Student: How does a binder grip a site where greasy side chains lie among acidic ones, across helices and a loop? That is the problem posed by this DNA-binding ferritin-like protein (Dps family) from Actinomycetes.

The target sequence is: MAISISDITTKLIGDKKRWRAYKARTASLPTSHRTAVDGIERYLMYTGPSDGDQLMRMLNDLADLFEQSAADATSVRTIVGDDPIAFAEDFKANYGLGSWLSKEQQRLVDAIDEADREQGN

The starting nanobody is: EVQLVESGGGLVQPGGSLRLSCAASGFTIQDYPMAWYRQAPGKGRELVAGIFVNGNTVYADSVKGRFTISRDNAKNTLYLQMNSLRPEDTAVYYCAAALTILALFKNPDHWGQGTLVTVSS

In silico complex, binder last:
């Protein structure tokens, strides 16, 4: 079963105001930069964090990067390099997955501690 | 107490070569994106080359094919090999490190003191 970008935005982001604000930013980029962002965005949407807040933070940081690049007249290749998959993996490494996983781990610990307390321990 | 110390700058004739070194202390360079920037007289700083955590490298269009960024993780040292130097490469060269790729391009977290490269007849 294929998951669409629309499904991801609906399930993870919820409040589409943030999503639409982000898309307005990327739509204003020069054509070459917008094409690059669209491709990287798609990759990050399917492989990136499951937490909507982290996903939107990551995507807005992606927009920041390419807005800065366009303002400086820096080429897409200068930002991304010759290996766009390696770029995208490096980019997303600072967002969500480790931090989100740590939060979920702590939630599990907290739940078990609460259950233990409910049994008089 | 992150420190970045550049060396290897100097006067060189057009067509010549030079290797810059950036000795890092206070962090492990392979864990963070790093870059060389340069600032020519009367101009702003511009990205020259970057290397990301997974080893992906990026270059400004003006230096691609002539400059090579590399790192020696055992020596905790970043390098810039500059070949086929031109008068327009004359600048102070800075080593930079950042926590994220966005920061590396937008506002690096740490800078070295700079080393002067002069390309002149």
């Amino acid at each position: 079963m294929a998951i669409s970008i629309s499904d991801i935005t609906t399930k993870l982001i919820g409040d589409k105001k943030r999503w639409r604000a982000y898309k307005a930013r990327t739509a204003s980029l020069p054509t070459s930069h917008r094409t690059a962002v669209d491709g990287i965005e798609r990759y990050l949407m399917y492989t990136g964090p499951s937490d909507g807040d982290q996903l939107m933070r990551m995507l807005n940081d992606l927009a920041d990067l390419f807005e800065q690049s366009a303002a400086d007249a820096t080429s897409v290749r200068t930002i991304v390099g010759d290996d766009p998959i390696a770029f995208a993996e490096d980019f997303k490494a600072n967002y969500g997955l480790g931090s989100w996983l740590s939060k979920e781990q702590q939630r599990l610990v907290d739940a078990i501690d609460e259950a233990d307390r409910e049994q008089g321990n | 107490e992150v420190q970045l110390v550049e060396s290897g700058g100097g006067l060189v004739q057009p067509g010549g070569s030079l290797r810059l070194s950036c000795a890092a202390s206070g962090f492990t360079i392979q864990d963070y994106p790093m870059a060389w920037y340069r600032q020519a007289p009367g101009k702003g700083r511009e990205l020259v080359a970057g290397i990301f955590v997974n080893g992906n490298t990026v270059y400004a269009d003006s230096v691609k094919g002539r400059f090579t960024i590399s790192r020696d993780n055992a020596k905790n040292t970043l390098y810039l090999q500059m070949n086929s130097l031109r008068p327009e490469d004359t600048a102070v060269y800075y080593c930079a490190a950042a926590l994220t790729i966005l920061a590396l391009f937008k506002n690096p977290d740490h800078w070295g003191q700079g080393t002067l490269v002069t390309v002149s007849s």

Tutor: Every structure and binding effect here is computed, not measured. Numbering runs sequentially along each chain, not by an antibody scheme. At the start, the binder's CDR2 lies against the target from Thr78 to Asp90, while CDR3 reaches target residues including Leu65, Ile79, Phe87 and Phe91. Each trial makes one change to the running best.

Student: Is binding preserved in the Val53→Pro variant?

Tutor: Preserved and improved, the prediction says, so this becomes the running best. Valine at this CDR2 position only grazes the target's Asp90, whereas proline rests against it. Proline also restricts the backbone, which may steady the loop.

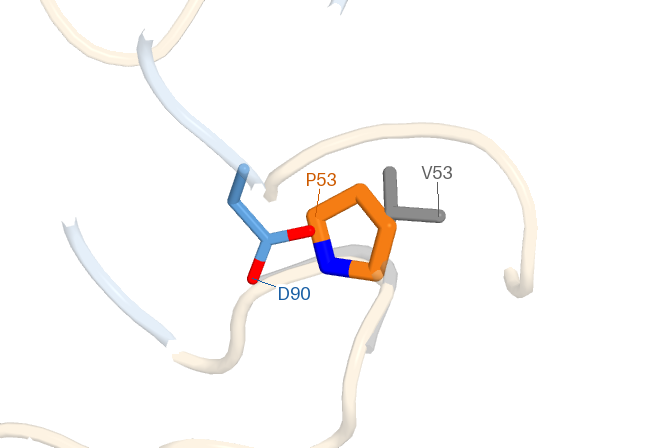
Val53→Pro beside target Asp90, with the old side chain in gray, the new one in orange and the target in blue. The close-ups each come from a single predicted structure, whose polar contacts are dashed; the description keeps to bonds found in a majority of the models.

Student: If Phe105→Leu were built, would it beat the running best?

Tutor: Probably not; it is expected to fall far short. The CDR3 phenylalanine lies against the target's Leu65 and Ile79, and with leucine the binder cannot be placed reliably. Leucine is hydrophobic too, so the ring's breadth may be what matters.

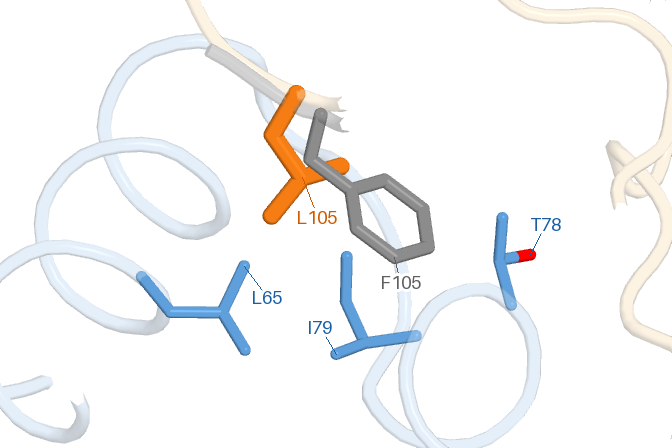
Phe105→Leu, overlaid on the earlier design's pose, with target Leu65, Thr78 and Ile79.

Student: Does Ile101→Leu hurt or help?

Tutor: It hurts predicted binding badly. Ile101, in CDR3, nestles against the target's Phe87, Asp90 and Phe91, and the variant has no trustworthy bound arrangement. The side chains are isomers that branch at different carbons, which suggests that this spot is particular about shape.

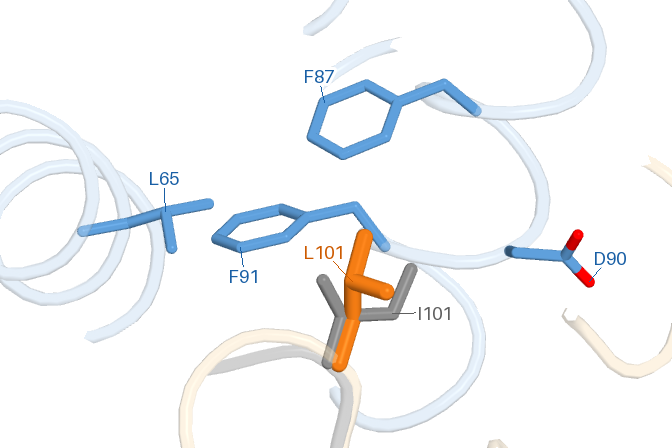
Ile101→Leu, superimposed on the earlier pose, near target Phe87, Asp90 and Phe91.

Student: Does binding survive Phe52→Gln?

Tutor: No, it is predicted to drop sharply. In CDR2, Phe52 presses on the target's Phe87 and Asp90. With glutamine, the binder's position becomes uncertain. A flexible, polar amide is probably a poor substitute for a flat ring beside another aromatic.

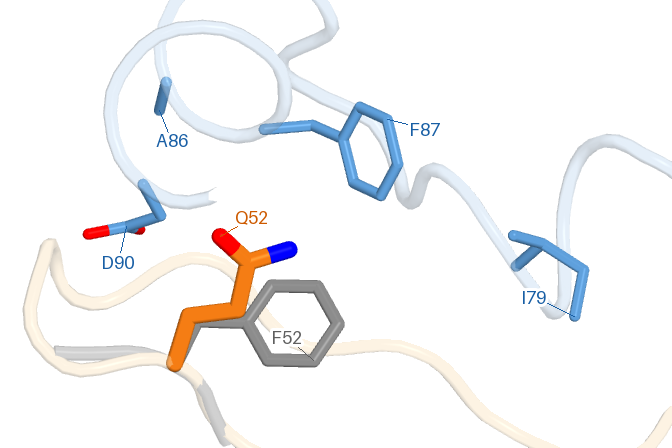
Phe52→Gln, placed on the earlier pose, with target Ile79, Phe87 and Asp90.

Student: Would a Phe52→Trp variant outdo the running best?

Tutor: Probably not; its computed binding is far weaker. Tryptophan keeps the contact with the target's Asp90 but loses Phe87. Being aromatic is evidently not enough, and the larger ring system may be unable to settle where phenylalanine does.

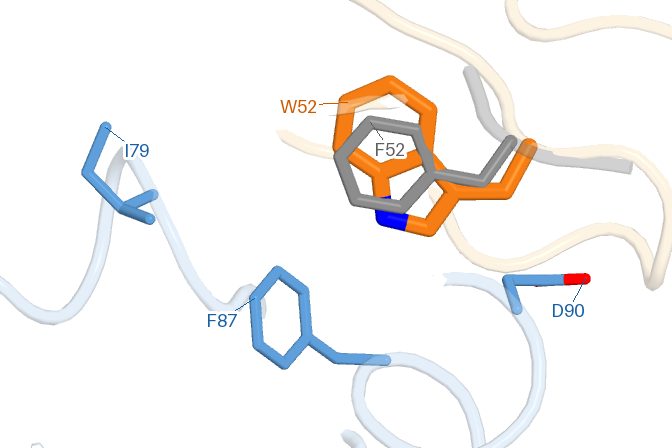
Phe52→Trp with target Ile79, Phe87 and Asp90.

Student: Tell me whether Asn54→Pro hurts or helps.

Tutor: It hurts greatly, by prediction. This CDR2 asparagine touches the target's Asp90 and hydrogen-bonds to it through both backbone and side chain. The variant yields no dependable complex. Proline has neither a backbone NH nor a side-chain amide, so it likely leaves that carboxylate short of partners.

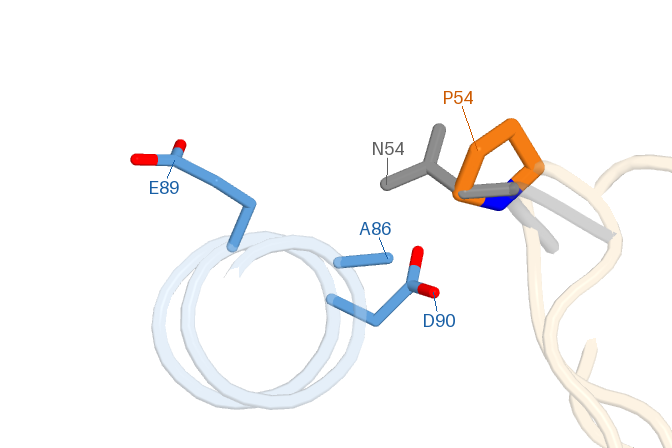
Asn54→Pro, overlaid on the earlier pose, with target Ala86, Glu89 and Asp90.

Student: Is binding maintained with Leu102→Gln?

Tutor: No, modelled binding is reduced. Leu102, in CDR3, lies against the target's Asp61, Asp64 and Leu65, and glutamine keeps only the aspartates. Elsewhere, binder Tyr59 loses its backbone hydrogen bond to target Thr78, and binder Thr100 shifts from target Asn94 to Tyr95. Losing the hydrophobic contact may unsettle the wider interface.

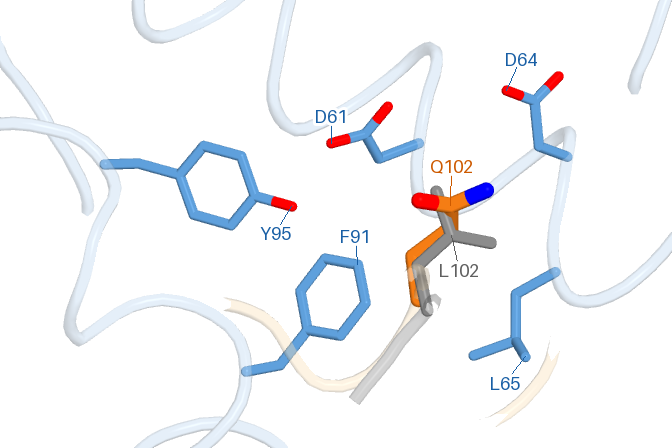
Leu102→Gln with target Asp61, Asp64, Leu65, Phe91 and Tyr95.

Student: Supposing Leu102→Arg were made, would it beat the running best?

Tutor: Probably not; it is predicted to fall short. Arginine forms salt bridges with the target's Asp61 and Asp64 but, like glutamine, gives up Leu65. Charged groups must shed water to pair, and here the pairing seems not to repay the lost nonpolar contact.

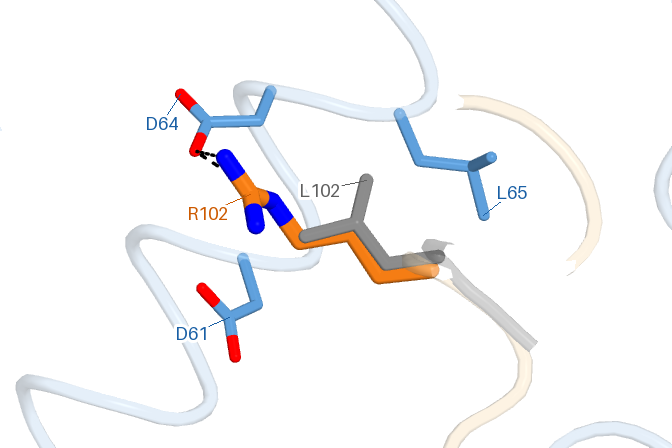
Leu102→Arg with target Asp61, Asp64 and Leu65.

Student: Does Val58→Thr hurt or help?

Tutor: It helps predicted binding and is carried forward. The CDR2 valine simply leans on the target's Thr78. Threonine keeps that contact, hydrogen-bonds to the Thr78 backbone and also meets target Gly81. The two residues have nearly the same shape, so the hydroxyl is the likely source of the gain.

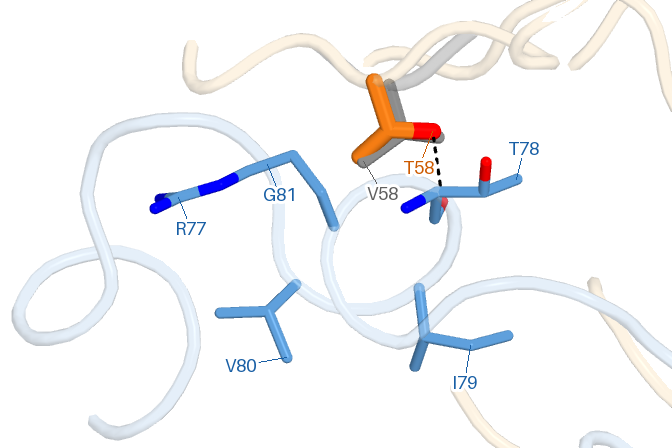
Val58→Thr beside the target stretch from Arg77 to Gly81.

Student: Is binding preserved with Thr57→Arg?

Tutor: Preserved and improved, as computed, and arginine joins the running best. Both residues at this CDR2 position merely brush the target's Gly81 and Asp82, so the contacts do not explain the result. Longer-range attraction to an acidic surface is one possibility.

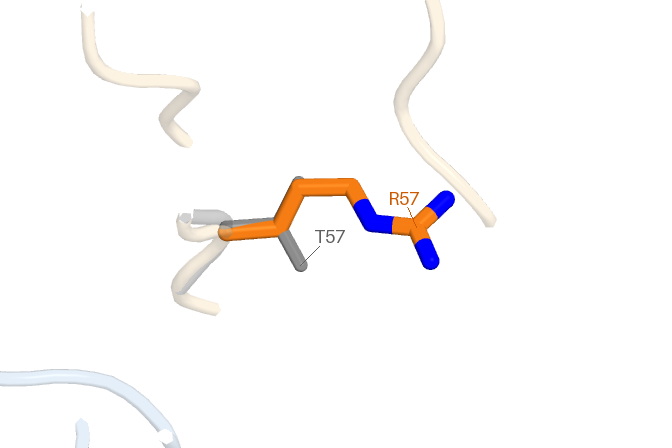
Thr57→Arg, with no target residue close enough to be drawn.

Student: If Phe105→Tyr were built, would it come out ahead?

Tutor: Probably not; weaker binding is expected. The ring still meets the target's Leu65 and Ile79, and the hydroxyl adds hydrogen bonds to the backbone of target Thr78 and Ile79. However, binder Phe52 loses touch with target Phe87. Accommodating the hydroxyl may cost more in nearby packing than the new bonds return.

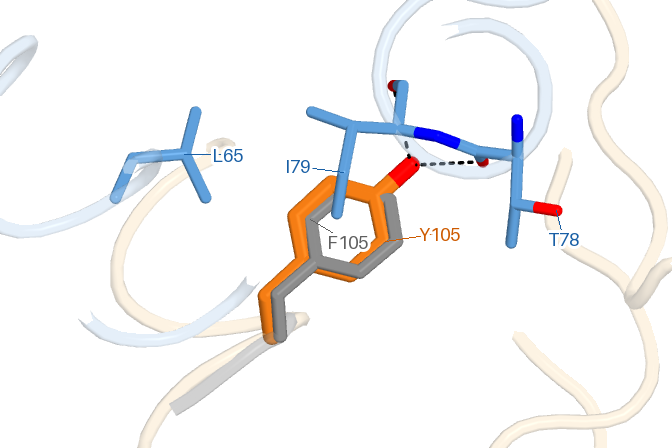
Phe105→Tyr with target Leu65, Thr78 and Ile79.

Student: Say whether Ile101→Asp hurts or helps.

Tutor: It hurts severely in the prediction. Isoleucine's fit against the target's Phe87, Asp90 and Phe91 gives way to a complex too uncertain to interpret. Aspartate would remove nonpolar surface and set a negative charge beside Asp90, both plausible penalties where even leucine fares badly.

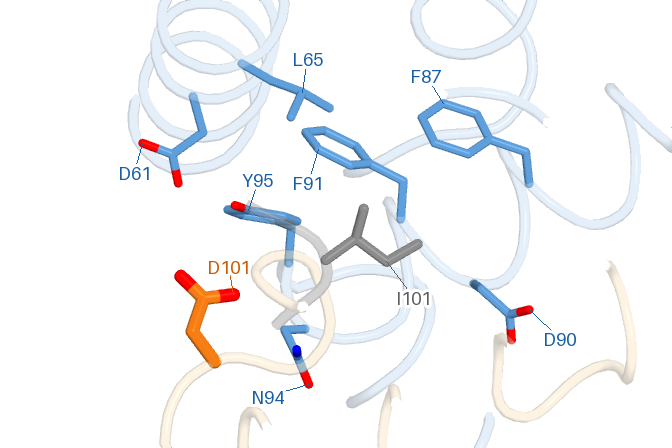
Ile101→Asp, superimposed on the earlier pose, among target residues including Phe87, Asp90 and Phe91.

Student: Does binding hold up with Phe52→Leu?

Tutor: No, it is predicted to weaken. In the running best, Phe52 now rests just on the target's Phe87, and leucine does likewise, so the contacts alone give no explanation. A branched side chain may cover that aromatic surface less well than a ring.

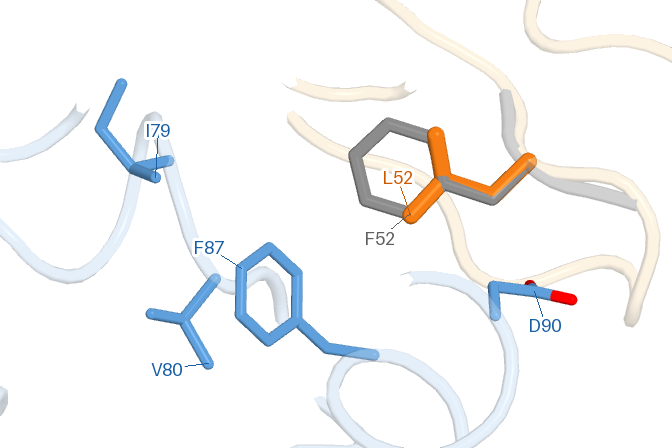
Phe52→Leu with target Ile79, Val80, Phe87 and Asp90.

Student: Would Thr58→Ala, once built, beat the running best?

Tutor: Probably not; its modelled binding falls short. Alanine loses the hydrogen bond to the target's Thr78 backbone and scarcely reaches Thr78 or Gly81. Binder Arg57 gains a backbone-to-backbone hydrogen bond with target Asp82, but binder Phe52 parts from target Phe87. With valine also behind threonine, this position appears to reward a hydroxyl within reach of the target's backbone.

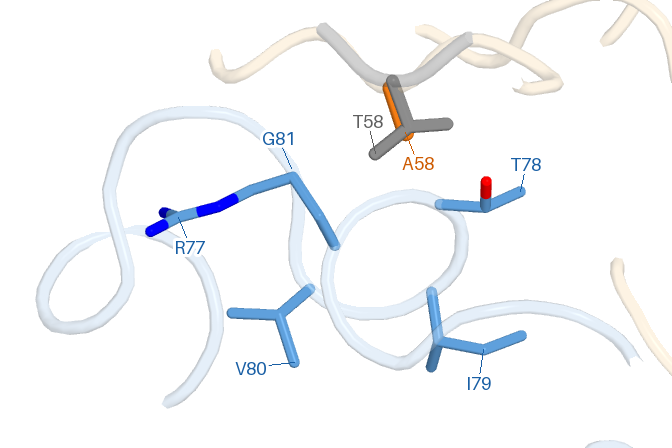
Thr58→Ala beside target residues Arg77 to Gly81.

Student: Does Phe52→Tyr hurt or help?

Tutor: It helps, according to the prediction, and becomes the running best. Tyrosine keeps the contact with the target's Phe87, restores the one with Asp90 and hydrogen-bonds to the backbone of target Ile79. It seems to add a polar anchor without sacrificing the fit of a six-membered ring.

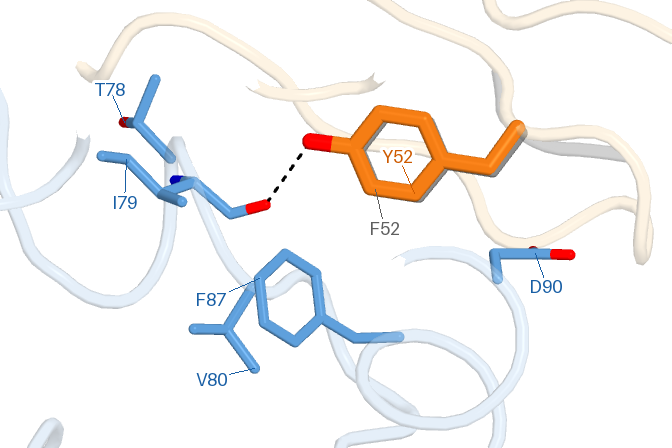
Phe52→Tyr with target Ile79, Phe87 and Asp90.

Student: Is binding preserved in the Tyr52→Lys variant?

Tutor: No, predicted binding is greatly reduced. Lysine still hydrogen-bonds to the target's Ile79 backbone and touches Phe87, but loses Asp90 despite its opposite charge. Binder Thr58 gains a hydrogen bond to the backbone of target Arg77 and slips off Gly81. The bond to Ile79 apparently cannot make up for a missing ring.

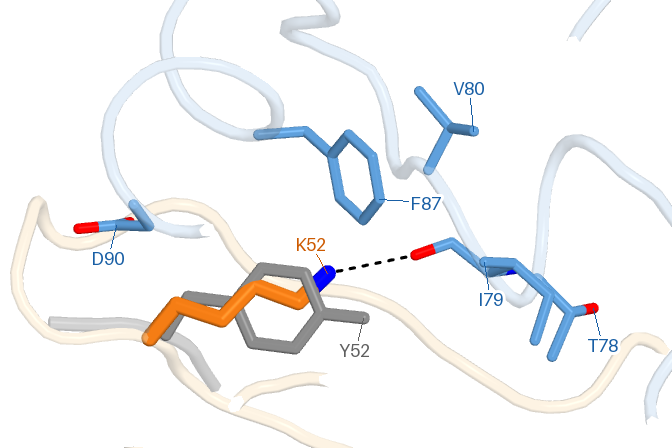
Tyr52→Lys with target Ile79, Phe87 and Asp90.

Student: Which design ranks best overall?

Tutor: The one combining Phe52→Tyr, Val53→Pro, Thr57→Arg and Val58→Thr, all in CDR2. It is predicted to bind far better than the start, and its interface is modelled with confidence.

Its sequence is: EVQLVESGGGLVQPGGSLRLSCAASGFTIQDYPMAWYRQAPGKGRELVAGIYPNGNRTYADSVKGRFTISRDNAKNTLYLQMNSLRPEDTAVYYCAAALTILALFKNPDHWGQGTLVTVSS

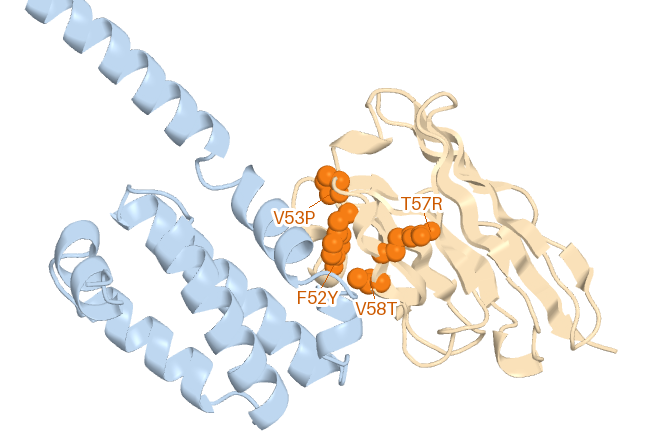
The whole final complex, with the target in pale blue, the binder in pale orange and the side chains that differ from the start as orange spheres.

Student: So what does this target want from a binder?

Tutor: In CDR3, the predictions favor closely fitted hydrophobic side chains: Ile101 against the target's Phe87 and Phe91, Leu102 against its Leu65, and Phe105 against its Leu65 and Ile79.

In CDR2, they favor packing combined with hydrogen bonds. Tyr52 lays a ring on the target's Phe87 and bonds to its Ile79 backbone, Pro53 and Asn54 engage its Asp90, and Thr58 offers a hydroxyl to its Thr78 backbone. Arginine is preferred to threonine at binder position 57, for uncertain reasons. The binder's Asn56, Tyr59, Thr100 and framework Asp61 also make contact, though no trial varies them.

The predictions argue against proline at binder position 54, a larger or nonaromatic side chain at 52, leucine or aspartate at 101, a polar or charged replacement at 102, and leucine or tyrosine at 105. Even on this acidic surface, they favor new polar contacts only where the existing hydrophobic packing survives.